Substitutions in an antibody Fv modeled against an archaeal ACT domain-containing protein

The target is an ACT domain-containing protein from Candidatus Thermoplasmatota, or possibly one domain of it.

Target sequence: METYIDVFLNVDGEKASIIFNKLSEMGLKYHIGKYDFIFDWKRIVSIKEELTFIDKIQEKLKGTGVILKFTTIR

Starting Fv: VH: EVQLVESGGGLVQPGGSLRLSCAASGFTFGNIYVHWVRQAPGKGLEWVAYILINFEIYSYADSVKGRFTISADTSKNTAYLQMNSLRAEDTAVYYCAREEANTKDDYFYWGQGTLVTVSS VL: DIQMTQSPSSLSASVGDRVTITCRASQSIDDDVAWYQQKPGKAPKLLIYSADSLKSGVPSRFSGSRSGTDFTLTISSLQPEDFATYYCQQLLISDPTFGQGTKVEIK

The site combines a largely hydrophobic patch (M26, L28, F39, W41, F53, I57) with loop backbone around G27 and I44 and the charged residues K29, K42, R43, E49 and K56. Antibody residues are marked HC (heavy chain) or LC (light chain) and numbered sequentially along each chain; unmarked residues belong to the target. All structures and effects on binding are computational predictions, not measurements. Each round modifies the best design so far, the template, and is compared with it.

1. Round 1 models HC I57V/D105P, which appears to enhance binding. In CDR-H2, the smaller valine keeps isoleucine's packing on W41, E49, T52 and F53. Proline, like the aspartate before it, only grazes K42, but may stiffen CDR-H3. HC T103 gains a hydrogen bond to K29, while those from HC Y33 to R43 and between the HC N102 and D40 backbones disappear. The contacts do not clearly explain the gain. Both substitutions enter the template.

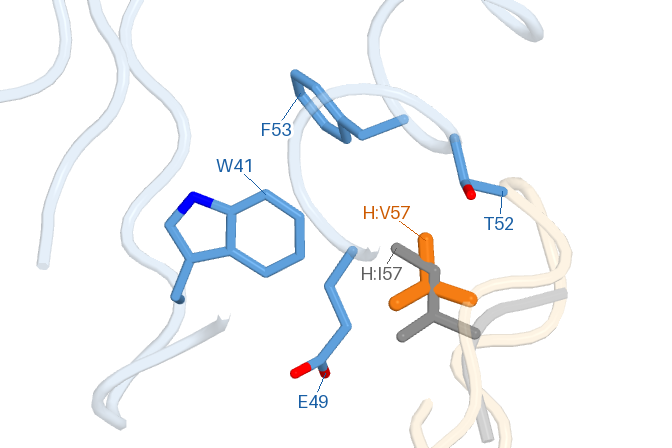
HC I57V beside W41, E49, T52 and F53, with the old side chain gray, the new one orange and target residues blue. Each close-up shows one of several predicted models, with close polar atoms joined by dashes; only those that persist from model to model count as bonds in the text.

2. HC N31G/N102E likely disfavors complex formation. In CDR-H1, glycine trades asparagine's contacts with G27 for a backbone hydrogen bond to M26. HC N102 hydrogen-bonds to the backbone of G27, I38 and D40 and packs on F39. Glutamate gives these up, and its new salt bridge to K29 and backbone bond to K42 apparently do not compensate. The template stands.

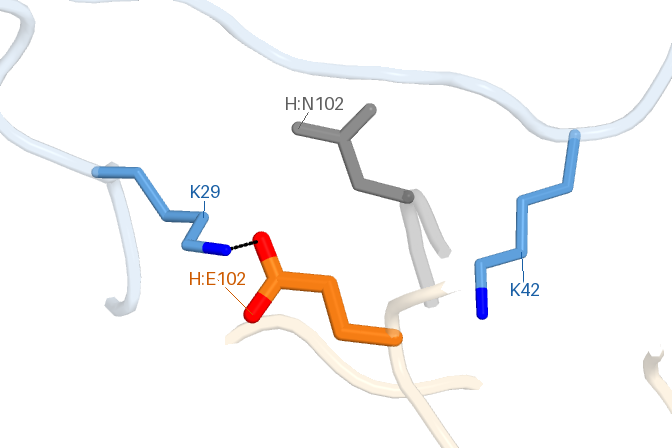
HC N102E with K29 and K42, the old binder overlaid on the new pose.

3. When HC Y50F/L52F with LC I93L is modeled, the complex is strongly destabilized. No reliable pose emerges, so only the old contacts can be read. HC Y50 packs on R43 and hydrogen-bonds to E49, a bond phenylalanine cannot make. HC L52 lies against F39 and W41, where a ring might crowd, and LC I93 rests on I44. None of the changes is kept.

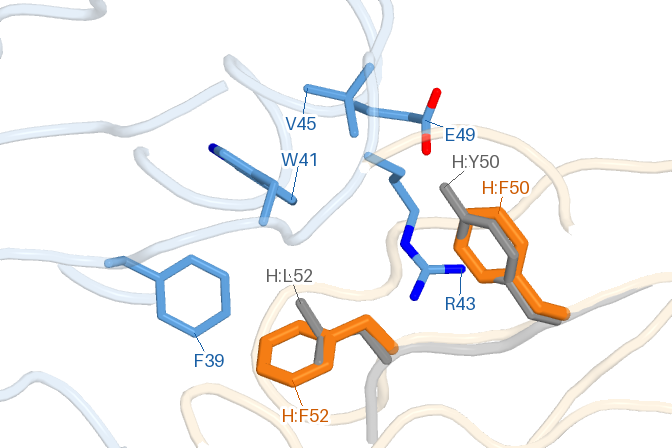
HC L52F/Y50F near F39, W41, R43, V45 and E49, the variant overlaid on the earlier design's pose.

4. For HC F55Y/E99I, the model expects binding to fall sharply. HC F55 packs on M26, L28, F39, F53, K56 and I57. Tyrosine adds a hydrogen bond to the M26 backbone but leaves L28 and F39, suggesting that its hydroxyl displaces the ring. Isoleucine removes the salt bridges from HC E99 to K42 and R43. Either loss could matter, and the pair is discarded.

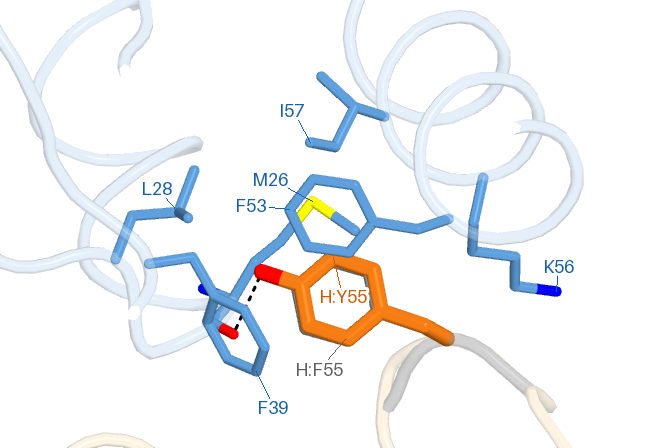
HC F55Y among M26, L28, F39, F53, K56 and I57.

5. With HC E100Q/N102D, recognition of the target is predicted to deteriorate. Glutamine preserves the backbone hydrogen bond from HC E100 to K42. Aspartate, though shaped like asparagine, retains only the backbone bond to K29, plausibly because it lacks an amide to donate to target carbonyls. The HC E99 salt bridge to K42 also goes. The template is unchanged.

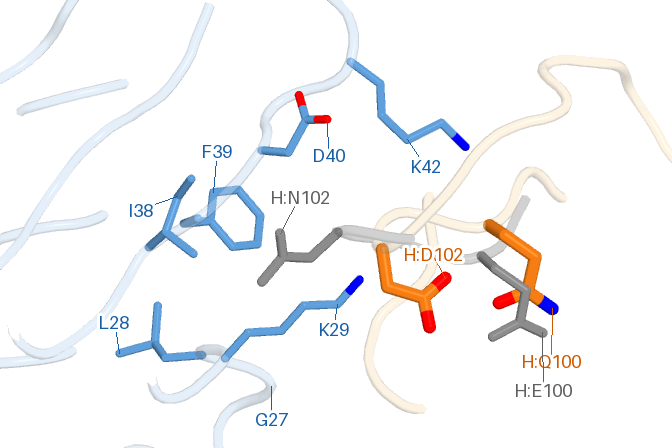
HC N102D/E100Q with G27, L28, K29, I38, F39, D40 and K42.

6. Round 6 models HC H35E/T103Q with LC L92V, which appears to impair binding severely. Two marginal positions gain contacts: HC E35 forms a salt bridge with R43, and LC V92 packs on I44 and bonds to its backbone. However, HC Q103 loses threonine's hydrogen bond to K29, and HC E99, HC E100 and HC D106 all lose contacts with K42. Loosening the hold on K42 may outweigh the gains. The set is dropped.

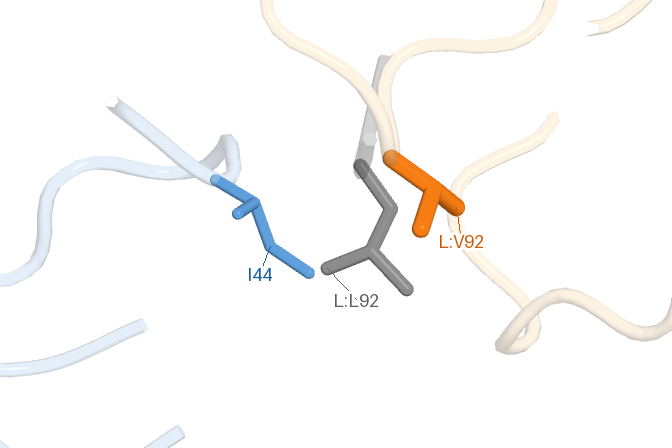
LC L92V beside I44, the old binder overlaid on the new pose.

7. HC F55L with LC I93P likely disfavors complex formation by a wide margin. The variant cannot be placed with confidence. Leucine may underfill the patch that HC F55 covers, while proline, replacing an isoleucine that packs on I44, could distort CDR-L3. Neither is adopted.

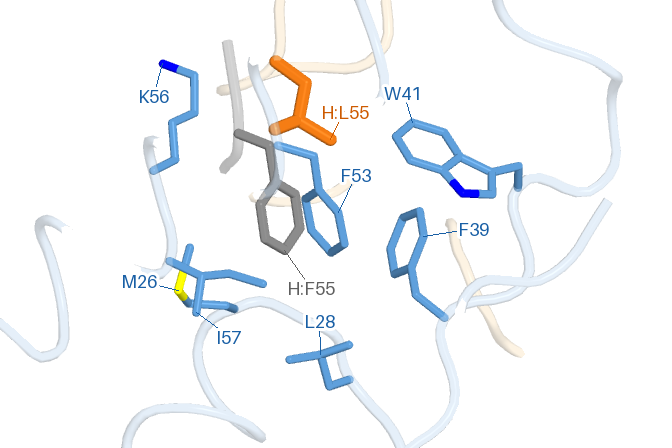
HC F55L with M26, L28, F39, W41, F53, K56 and I57.

8. When LC L92Y/I93T is modeled, the complex is stabilized. Packing on I44 passes from LC position 93, where threonine makes little contact, to LC Y92, which also forms a backbone hydrogen bond with I44. HC D106 gains a salt bridge to R43, and LC S94 packs on that arginine. HC Y50 shifts its packing from R43 to E49, and HC L52 leaves W41. CDR-L3 may sit better overall, since valine's similar I44 contacts in round 6 did not suffice. This becomes the template.

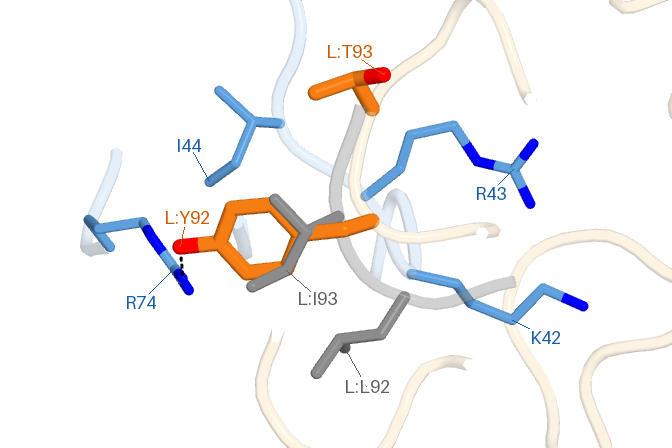
LC L92Y/I93T with K42, R43, I44 and R74.

9. For HC N54A/A101L, the model expects binding to fall. Alanine still packs on M26 but cannot make asparagine's hydrogen bond to its backbone. HC L101 packs on F39 as alanine does, yet neighboring HC N102 loses its contacts with I38, F39 and D40, perhaps pushed aside by the added bulk. The template is retained.

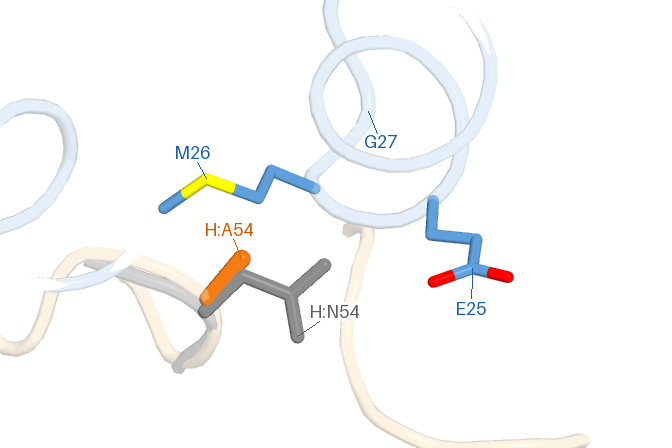
HC N54A beside E25, M26 and G27.

10. With HC Y33E/T103V and LC D30E, recognition is predicted to deteriorate. HC Y33 hydrogen-bonds to the W41 backbone and packs on R43; glutamate exchanges both for a salt bridge to R43, possibly a poor trade at an exposed surface. HC V103 loses threonine's backbone bond to K42. LC position 30 has no stable target contact before or after. Nothing is carried forward.

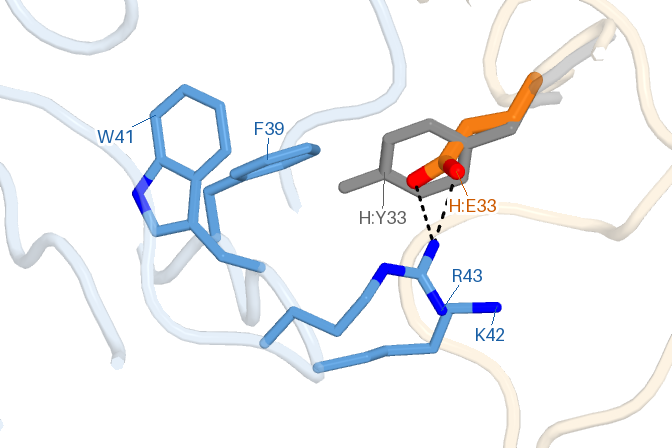
HC Y33E with F39, W41, K42 and R43.

11. Round 11 models HC N54Q/E100P/N102V, which appears to impair binding greatly. The longer glutamine packs on M26 but misses its backbone. Proline, which has no backbone NH, loses the bond from HC E100 to K42. Valine bonds to K42 through its own backbone but abandons the whole HC N102 network. These combined polar losses probably account for the decline, and the template stands.

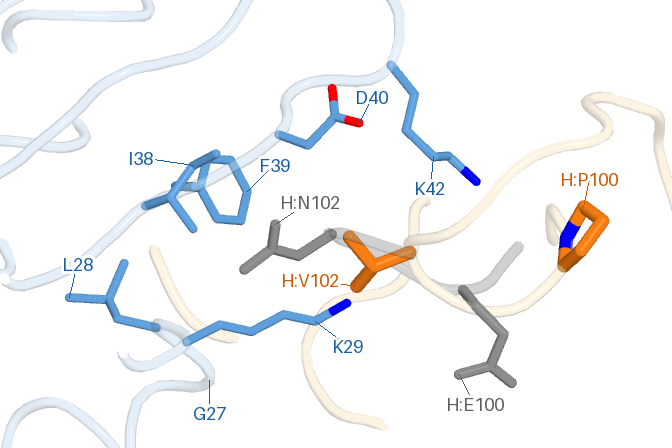
HC N102V/E100P with G27, L28, K29, I38, F39, D40 and K42.

12. HC V57M with LC S94M likely disfavors complex formation. HC M57 reaches the same residues as valine. LC M94 spreads over W41, R43, V45 and E49 but forfeits serine's hydrogen bonds to E49 and the I44 backbone. Those from HC Y33 to W41 and HC Y50 to E49 also vanish, suggesting that bulk here disturbs nearby polar contacts. Both are discarded.

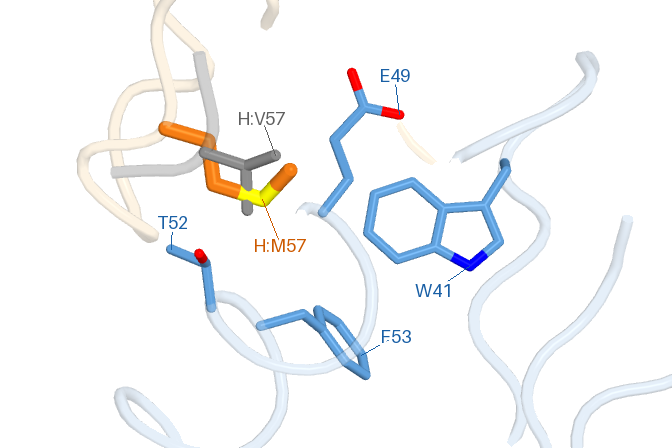
HC V57M against W41, E49, T52 and F53.

13. When HC F55L with LC Y92R/T93R is modeled, the complex is markedly destabilized. Leucine, like tyrosine in round 4, misses L28 and F39, and HC N54 detaches from M26. LC R92 keeps the backbone bond to I44 without tyrosine's packing, while LC R93 remains peripheral. Both arginines add positive charge near K42 and R43, which may be repulsive, and HC D106 loses its salt bridge to R43. The template is unchanged.

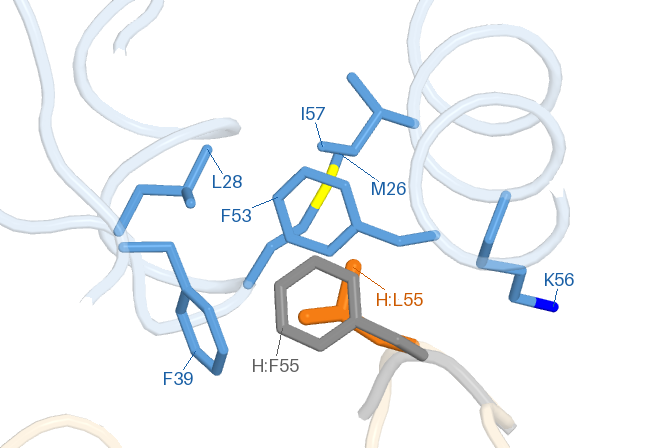
HC F55L among M26, L28, F39, F53, K56 and I57.

14. For HC V57S/E100Q with LC S94L, the model expects binding to fall steeply. Small, polar serine gives up valine's packing on W41, E49, T52 and F53, while HC Q100 again keeps the backbone bond to K42. LC L94 packs on K42 and R43 but, like methionine, loses the hydrogen bonds to I44 and E49. HC Y33 and HC D106 also lose contacts with R43. The set is not kept.

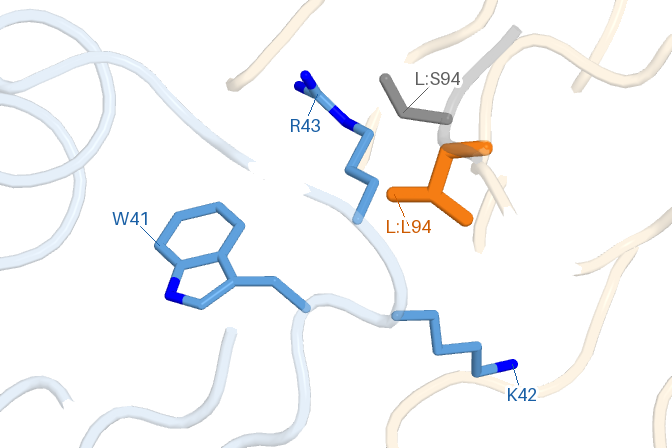
LC S94L with W41, K42 and R43, the old binder overlaid on the new pose.

15. With HC D106N and LC V33L/D95Q, recognition is predicted to improve. Asparagine replaces aspartate's salt bridges to K42 and R43 with hydrogen bonds to the K42 side chain and backbone, while still packing on it. HC Y33 regains its bond to R43, HC Y50 returns to R43, and HC L52 to W41. Neither LC position contacts the target stably, so any contribution from them is presumably indirect. All three enter the template.

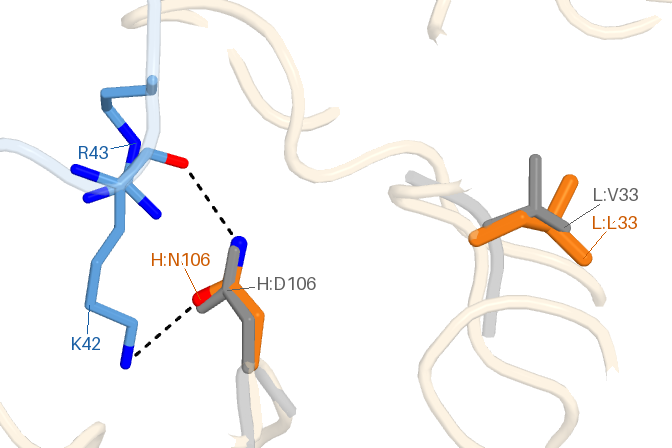
HC D106N and LC V33L with K42 and R43.

The best design overall is that of round 15, carrying HC I57V/D105P/D106N and LC V33L/L92Y/I93T/D95Q. Its interface is modeled with confidence, and it is predicted to bind far better than the starting Fv.

Final Fv: VH: EVQLVESGGGLVQPGGSLRLSCAASGFTFGNIYVHWVRQAPGKGLEWVAYILINFEVYSYADSVKGRFTISADTSKNTAYLQMNSLRAEDTAVYYCAREEANTKPNYFYWGQGTLVTVSS VL: DIQMTQSPSSLSASVGDRVTITCRASQSIDDDLAWYQQKPGKAPKLLIYSADSLKSGVPSRFSGSRSGTDFTLTISSLQPEDFATYYCQQLYTSQPTFGQGTKVEIK

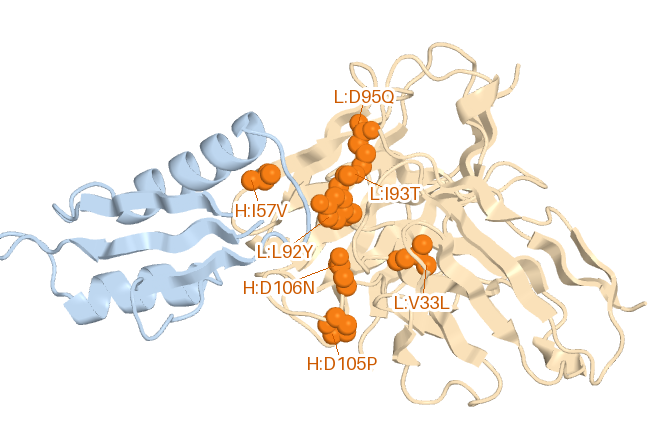
The final complex, with the target pale blue, the binder pale orange and side chains that differ from the start as orange spheres.

Because substitutions always come in groups, preferences at single positions are inferences. On the hydrophobic patch, the predictions favor phenylalanine at HC 55, leucine at HC 52 and a compact nonpolar residue such as valine at HC 57. For the target's exposed backbone, they favor asparagine at HC 31, 54 and especially 102, where every replacement breaks the network to G27, I38 and D40. Around K42 and R43, they favor glutamate at HC 99, tyrosine at HC 33 and 50, threonine at HC 103 and a neutral amide at HC 106. Beside I44 and E49, they favor tyrosine at LC 92 and a small hydroxyl at LC 94.

The predictions argue against altering HC F55, adding bulk at HC 101 or LC 94, placing arginines near the target's basic loop, and trading several well-placed hydrogen bonds for a salt bridge or extra hydrophobic contact.